Substitutions in a minibinder against a phasin domain-containing protein

The target is a phasin domain-containing protein from Ectothiorhodospiraceae.

Target sequence: MYNDIFVSAQEQFDKLAAPARKFNNVTLDHMAKLVDYQISMFRSYSEVAIEQMRAMQTVSDSQSLQAYVSAQSEAAKSLSEKVAKDTTELVELQRGYAEEVQKLGEESVATVSNLDAAKKSAARKSA

Starting binder: SDPEETARLLRAAIADHFLAMLAIIMARAMVGPDDEDELRRLDEAEERATRSFGERTERILEDAQ

The predicted pose of the binder on its target:
């Protein structure tokens, strides 16, 4: 009797704990991806800004101004494209996380249903 | 004309335009694709800033002659 009740309670605990551990791991993995992506974005945007700031120091006349404007126009276009791509990818990262959390919620409902059936079966045997 | 003053004025115009362009790029990223009115306002601000930059630098170069 005590052994059967203890084993059943341990089983319920383990089955509930598994979805919680998986949710925690999915969330930590998502946070790691967000942090990694934000650091990559900051580095890329900063590199462009610093390069353009250094290039400003070479401008002193019409010819060097035209060279700078041409380089700056290309850098601005590339940066705008990267910012748009980065924004799209951040949205996709968030959508992927929401889908993974939804999947885990569905699995947790299935786990609770299985635990309820197992609990009823165990209670019947113990009775 | 003083070449050092010309260079200083050009670099100031470039710095101002660079900051304006960065602000516009970042603002555009914070506006969703569904807000067409704000995106249009940012496009217009970009065009005005670029035109102002062109006029400012042309005046600096003309004054240096």
């Amino acid at each position: 009797m005590y052994n059967d009740i203890f084993v059943s309670a341990q089983e319920q605990f383990d089955k509930l704990a598994a979805p919680a551990r998986k949710f925690n791991n999915v969330t930590l993995d998502h946070m790691a991806k967000l942090v990694d992506y934000q650091i990559s974005m900051f580095r890329s945007y900063s590199e462009v800004a610093i390069e353009q700031m250094r290039a400003m120091q070479t401008v002193s006349d019409s010819q060097s101004l035209q060279a700078y404007v041409s380089a700056q126009s290309e850098a601005a276009k590339s940066l705008s494209e990267k910012v748009a791509k980065d924004t799209t990818e951040l949205v996709e990262l968030q959508r992927g996380y929401a889908e993974e959390v939804q999947k885990l919620g569905e699995e947790s409902v299935a786990t609770v249903s299985n635990l309820d059936a197992a609990k009823k079966s165990a209670a019947r045997k113990s009775a | 004309s003083d070449p050092e003053e010309t260079a200083r004025l050009l670099r100031a115009a470039i710095a101002d335009h660079f900051l304006a362009m960065l602000a516009i790029i970042m603002a555009r990223a914070m506006v969703g694709p569904d807000d067409e009115d704000e995106l249009r306002r940012l496009d217009e601000a970009e065009e005005r800033a670029t035109r102002s930059f062109g006029e400012r630098t042309e005046r600096i170069l003309e004054d240096a002659q």

Every structure and effect on binding described here is a prediction, presumably a reasonable one, and none has been measured.

1. What happens on changing alanine 7 to glycine in the binder's first helix? The substitution is predicted to be tolerated, but it brings no gain and is not kept. Ala7 rests against Ser60 in a target loop, whereas Gly7 only grazes Val59 and Ser60, and binder Arg11 picks up target Met56. The lost methyl group apparently contributes little.

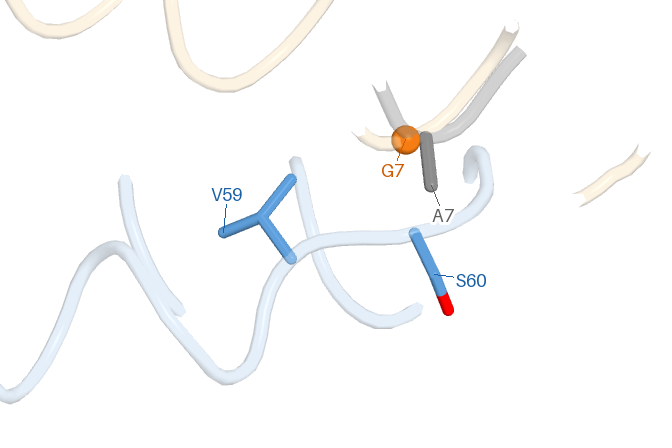
Alanine 7 to glycine beside target Val59 and Ser60, with the old side chain gray, the new residue orange and the target's residues blue. The close-ups each come from a single predicted structure, whose polar contacts are dashed; the text counts only contacts that most of the models share.

2. How does the binder fare with leucine 10 to isoleucine and isoleucine 25 to phenylalanine in the first helix, plus leucine 61 to methionine in the second? Predicted affinity falls sharply. The original residues meet target Val59 and Asp61, Leu79, and Ser62, respectively, but the mutant cannot be placed reliably. All three remain hydrophobic, which suggests a problem of shape.

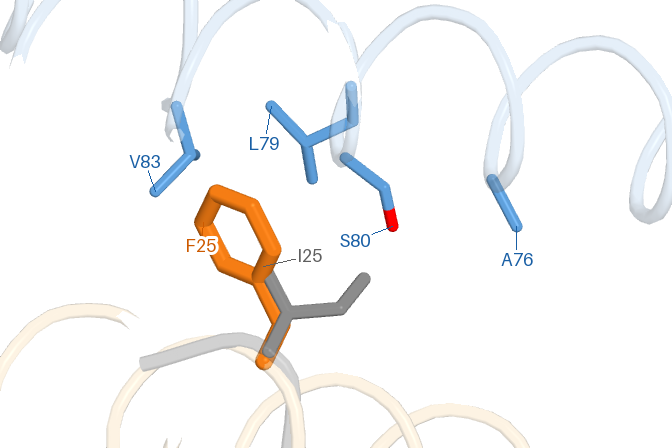
Isoleucine 25 to phenylalanine, overlaid on the earlier pose near target Ala76, Leu79, Ser80 and Val83.

3. What does arginine 11 to tyrosine do in the first helix? It is predicted to be very damaging. Arg11 hydrogen-bonds to the backbone of target Val59, and with tyrosine no dependable complex emerges. A rigid ring probably cannot reach that loop as the long, flexible arginine does.

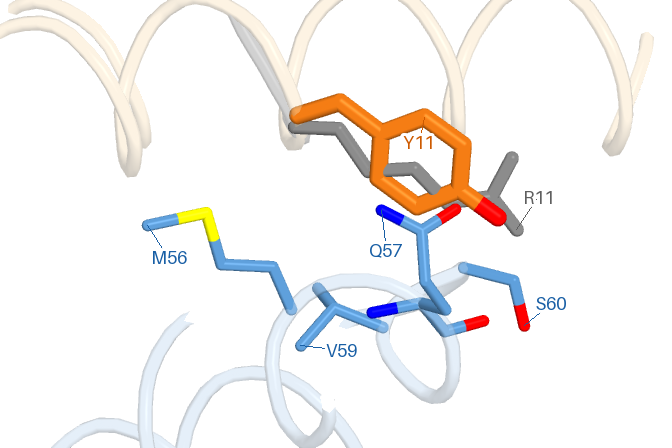
Arginine 11 to tyrosine, overlaid on the earlier pose near target Met56, Gln57, Val59 and Ser60.

4. What follows from phenylalanine 18 to tryptophan, midway along the first helix? The mutant outperforms the start in silico and becomes the best design so far. Phe18 lies against target Ala49, Gln52, Met53 and Met56. Trp18 keeps Gln52, reaches Gln72, Ala75 and Ala76, and hydrogen-bonds to Tyr68, so the larger ring seems to bridge two target helices. Binder Arg11 also gains target Gln57, and binder Ile25 gains Ser80.

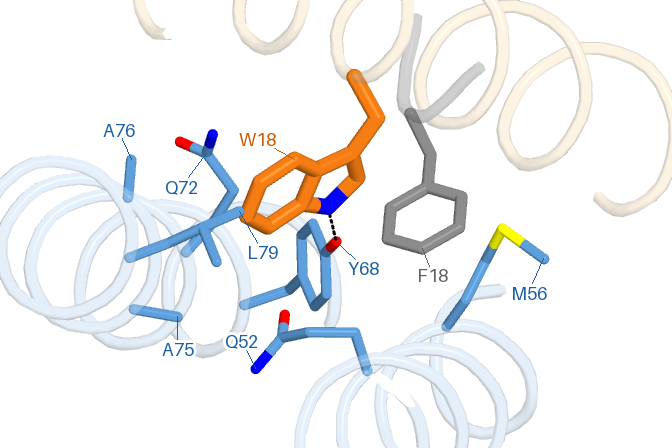
Phenylalanine 18 to tryptophan among target Gln52, Met56, Tyr68, Gln72, Ala75 and Ala76.

5. With Trp18 in place, what do isoleucine 14 to valine and methionine 26 to phenylalanine do in the same helix? Predicted affinity rises, and both are carried forward. Val14 retains target Met56 and Tyr68 while giving up Val59 and Leu65. Met26 has no lasting partner, but Phe26 meets target Tyr45 and Val83. Binder Ala15 and Trp18 gain target Met56, and Trp18 adds Val48 but loses its bond to Tyr68. The new aromatic contact may explain the gain, though neither substitution is tested alone.

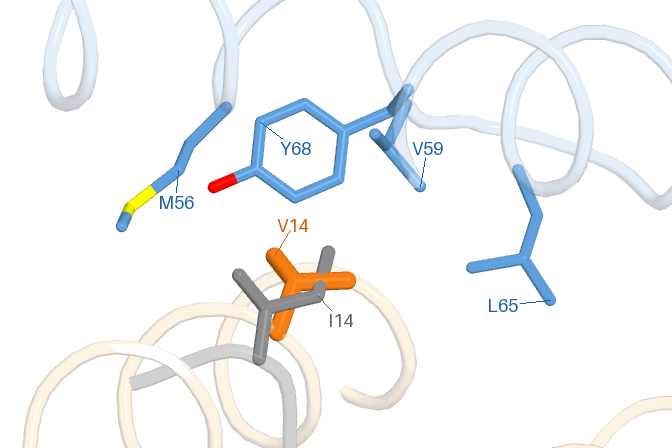
Isoleucine 14 to valine beside target Met56, Val59, Leu65 and Tyr68.

6. How does tryptophan 18 to asparagine compare with the best design so far? It is predicted to be harmful. Trp18 here spans target Val48, Gln52, Met56, Gln72, Ala75, Ala76 and Leu79. Asn18 offers only a hydrogen bond to Tyr68, and binder Ile25 loses target Ala76. A polar link appears to be a poor exchange for so much buried surface.

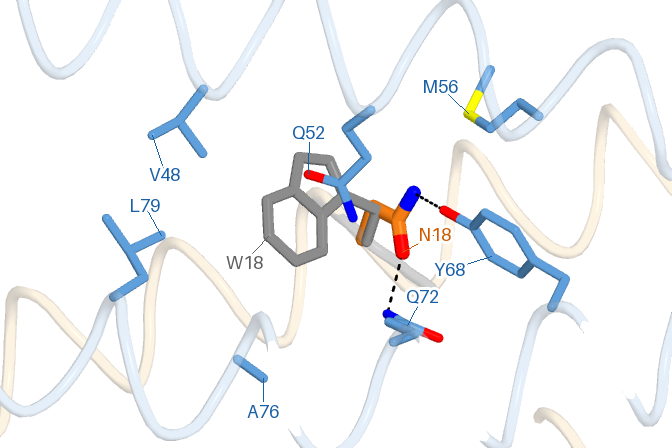
Tryptophan 18 to asparagine among target Val48, Gln52, Met56, Tyr68 and Gln72.

7. What comes of combining valine 14 to isoleucine, histidine 17 to tyrosine and tryptophan 18 to serine? This mutant underperforms badly in silico. Ile14 regains target Val59, but Tyr17 loses the histidine's faint touch on Gln72, and Ser18 merely brushes Tyr68. Binder Ile25 again loses target Ala76. Removal of the tryptophan ring is a likely cause, given mutant 6, although the other substitutions may contribute.

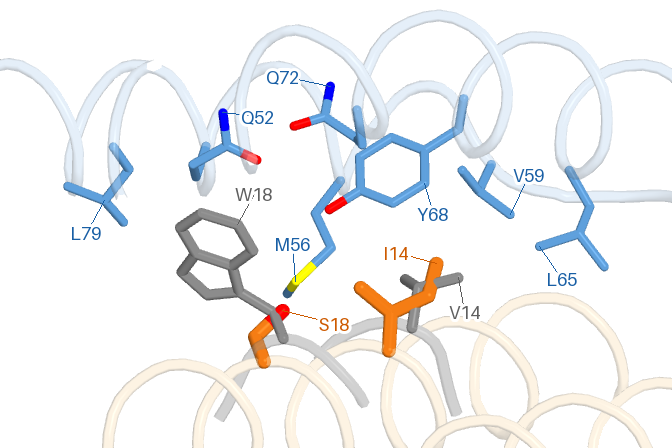
Tryptophan 18 to serine and valine 14 to isoleucine near target Gln52, Met56, Val59 and Tyr68.

8. What about valine 14 to arginine, tryptophan 18 to tyrosine and phenylalanine 26 to arginine? Predicted affinity drops steeply. No trustworthy arrangement emerges, so the new contacts are unknown. Charged side chains plausibly suit neither target Met56 and Tyr68, which Val14 faces, nor Tyr45 and Val83, which Phe26 covers. The smaller ring at position 18 may also cost something.

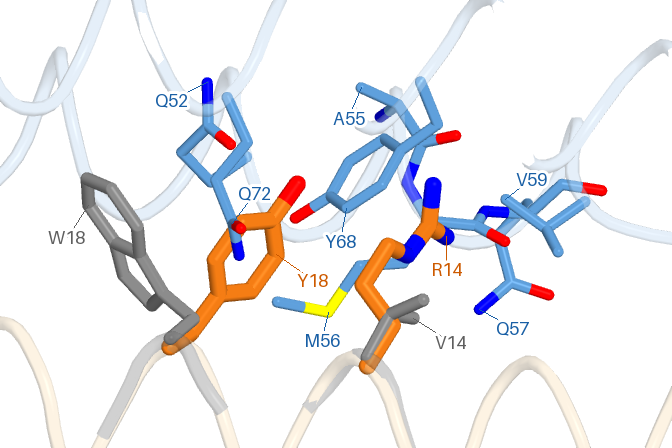
Tryptophan 18 to tyrosine and valine 14 to arginine, overlaid on the earlier pose near target Gln52, Met56 and Tyr68.

9. How does the first helix take alanine 7 to glycine, valine 14 to alanine and methionine 21 to threonine? The set is predicted to be advantageous, and all three enter the best design so far. Gly7 only skims the target loop, Ala14 still meets target Met56 and Tyr68, and Thr21 hydrogen-bonds to target Gln72 where Met21 makes no stable contact. Binder Trp18 trades target Ala75 and Leu79 for Ala49 and Met53, and bonds to the Ala49 backbone. Smaller neighbours may let the ring settle differently, but no single substitution can be credited.

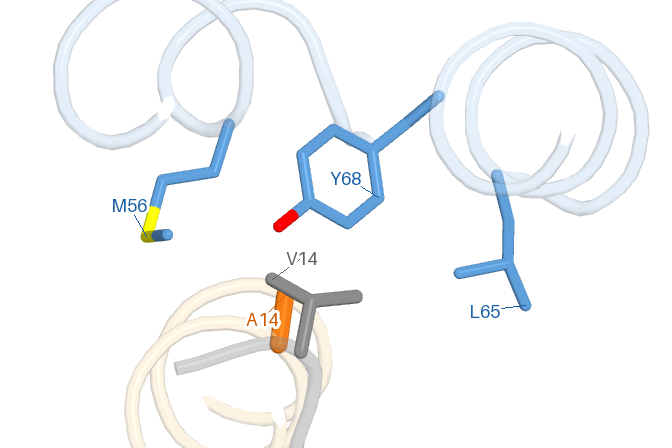
Valine 14 to alanine beside target Met56, Leu65 and Tyr68.

10. What results from glycine 7 to glutamate, together with arginine 40 to leucine and threonine 57 to valine in the second helix? Predicted affinity falls. Glu7 sits more firmly against target Ser60, Val57 keeps the threonine's contact with Leu65, and position 40 stays out of the interface. Binder Arg11 gains a bond to the target Gln57 backbone, but binder Leu10 loses Val59 and Ser60, and Thr21 loses its bond to Gln72. These indirect losses may outweigh the gains.

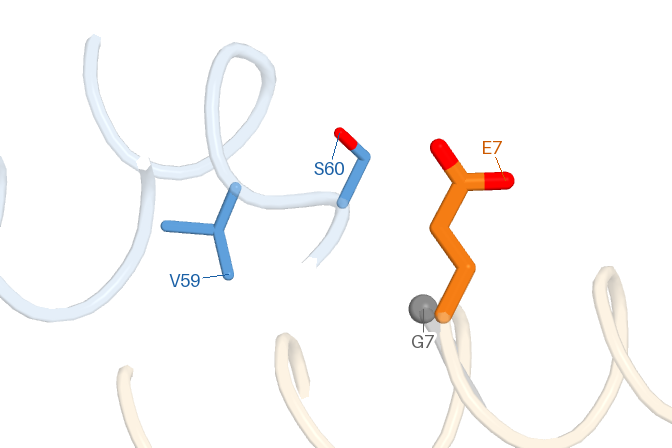
Glycine 7 to glutamate beside target Val59 and Ser60.

11. What is the effect of arginine 11 to tryptophan, alanine 15 to tryptophan and phenylalanine 26 to methionine? Together they are predicted to be severely harmful. Trp11 touches target Met53, Met56 and Gln57 but lacks the bond to Val59. Position 15 shifts from target Met56 to Met53, and Met26 keeps Val83 without Tyr45. Binder Trp18 gains target Leu79 but loses Met53 and its bond to Ala49, perhaps because the new rings crowd it.

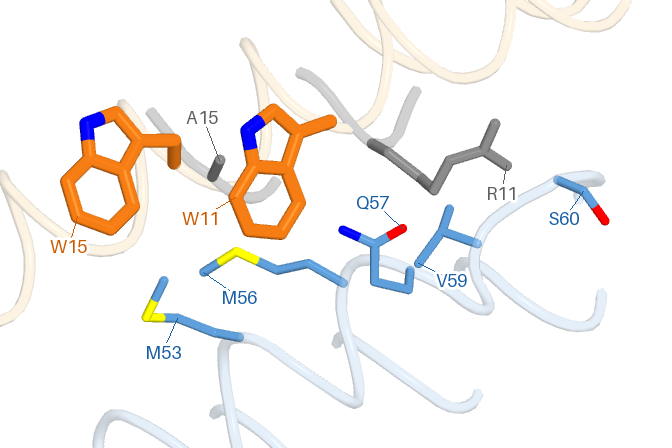
Arginine 11 to tryptophan and alanine 15 to tryptophan near target Met53, Met56, Gln57 and Val59.

12. How does leucine 61 to phenylalanine fare, near the end of the second helix? It is predicted to be harmless but no better, so Leu61 stays. Both side chains meet target Asp61 and Ser62, and the ring adds Leu65. Extra contact at this edge seems to be worth little.

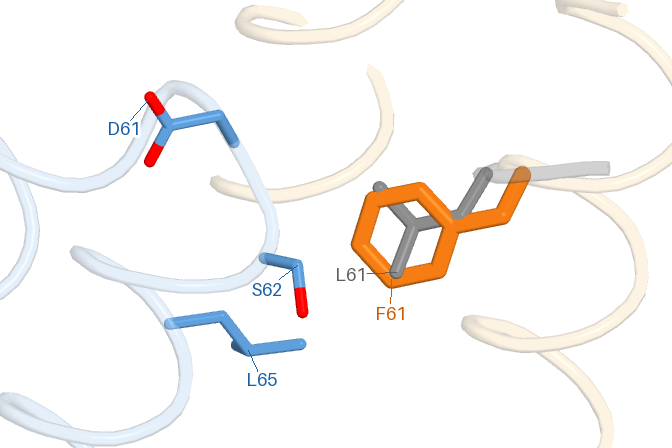
Leucine 61 to phenylalanine beside target Asp61, Ser62 and Leu65.

13. What happens with glycine 7 to tyrosine and threonine 21 to histidine? The pair underperforms by a wide margin in silico. Gly7 lies close to target Val59 and Ser60, and Thr21 bonds to Gln72, whereas the mutant's placement is uncertain. Either ring could be too bulky for its site.

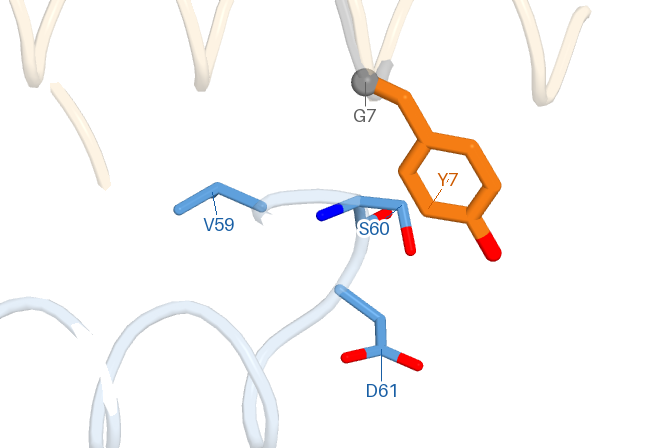
Glycine 7 to tyrosine, overlaid on the earlier pose near target Val59, Ser60 and Asp61.

14. And with glycine 7 to serine and alanine 15 to serine? Predicted affinity is essentially unchanged, and neither is kept. Ser7 makes fuller contact with target Ser60, and Ser15 meets Met56 as alanine does. Binder Arg11 loses its bond to target Val59 at no evident cost, so that bond alone probably does not explain mutant 3.

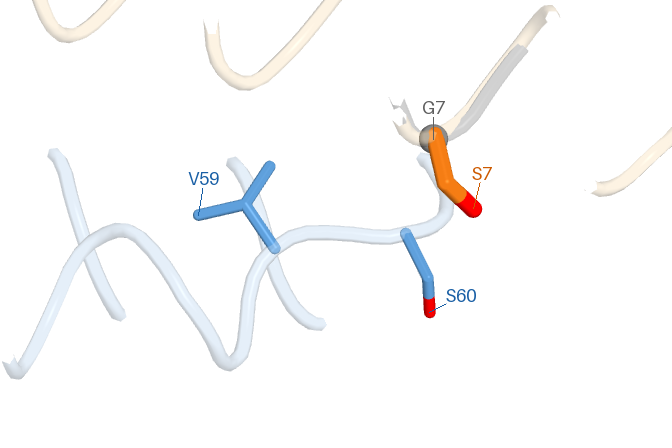
Glycine 7 to serine beside target Val59 and Ser60.

15. Where do threonine 21 to serine, phenylalanine 53 to methionine and threonine 57 to serine lead? The combination is predicted to be damaging. Ser21 preserves the bond to target Gln72, but on the binder's second helix, Met53 and Ser57 only graze target Val69 and Leu65, against which Phe53 and Thr57 sit snugly. Looser packing there is the likeliest reason.

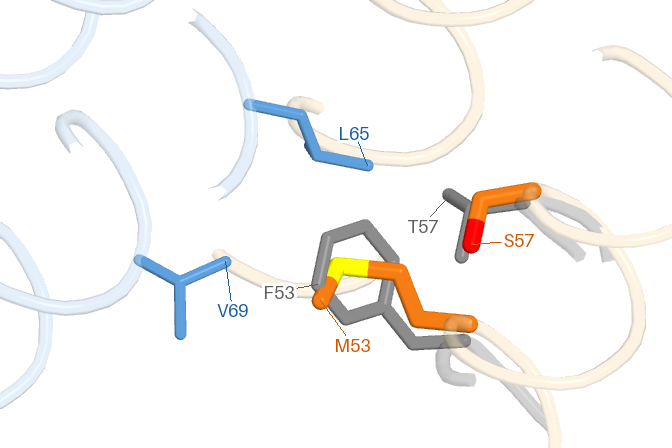
Phenylalanine 53 to methionine and threonine 57 to serine beside target Leu65 and Val69.

16. What do isoleucine 25 to leucine and threonine 57 to valine bring? The mutant underperforms the best design so far in silico. Leu25 keeps target Leu79, Ser80 and Val83 but misses Ala76, while Val57 still meets Leu65. Binder Leu10 loses target Val59 and Ser60, and Trp18 loses Met56. The same Leu10 losses accompany Val57 in mutant 10, hinting that valine disturbs this end of the interface.

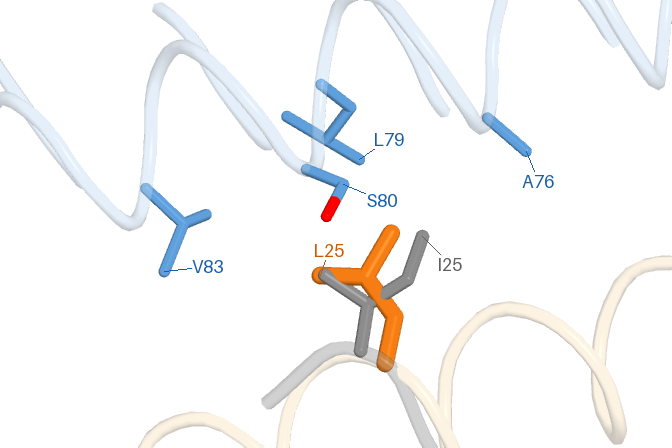
Isoleucine 25 to leucine among target Ala76, Leu79, Ser80 and Val83.

17. How does the binder respond to isoleucine 25 to leucine, phenylalanine 53 to leucine and leucine 61 to lysine? Predicted affinity falls a long way. The original residues cover the target patch around Leu79, Val69, and Asp61 with Ser62, respectively, but the mutant finds no convincing position. Altering several supports at once may be too much, although there are no new contacts to confirm this.

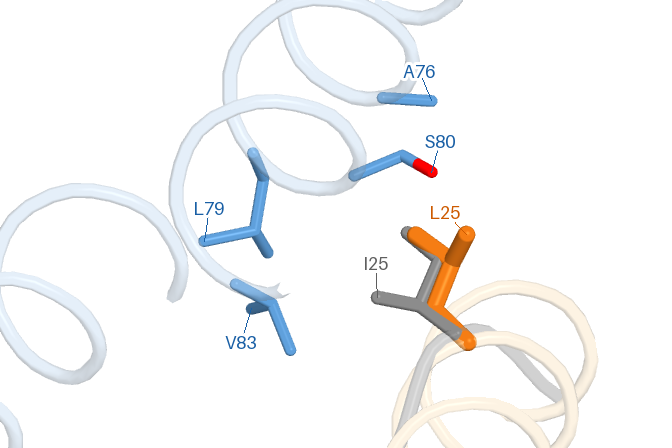
Isoleucine 25 to leucine, overlaid on the earlier pose near target Ala76, Leu79, Ser80 and Val83.

The best design overall is mutant 9, which carries Gly7, Ala14, Trp18, Thr21 and Phe26. It far outperforms the start in silico, and its interface is predicted with confidence.

Final binder: SDPEETGRLLRAAAADHWLATLAIIFARAMVGPDDEDELRRLDEAEERATRSFGERTERILEDAQ

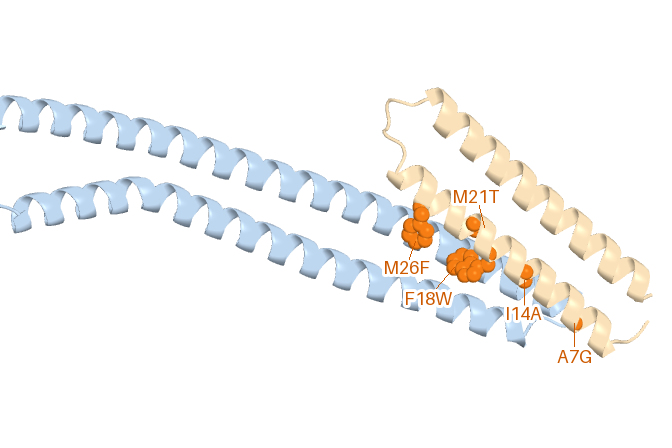
The final complex, with the target pale blue, the binder pale orange and the side chains that differ from the start as orange spheres.

The predictions favor a binder whose first helix carries most of the interface, centred on a tryptophan at position 18 that bridges the target's helices. On one side they favor Leu10 and Arg11 against the target loop around Val59, with a small nonpolar residue at 14. On the other they favor a small hydroxyl side chain at 21 for target Gln72, isoleucine at 25 for the patch from Ala76 to Val83, and an aromatic ring at 26 for Tyr45 and Val83. In the second helix, Phe53 and Thr57 supply support against target Val69 and Leu65, and position 61 accepts leucine or phenylalanine.

The clearest things to avoid are a small polar residue at binder position 18 and tyrosine in place of Arg11. On evidence from combined substitutions only, the predictions also disfavor bulky rings at 7, 15 and 21, and positive charge at 14, 26 and 61.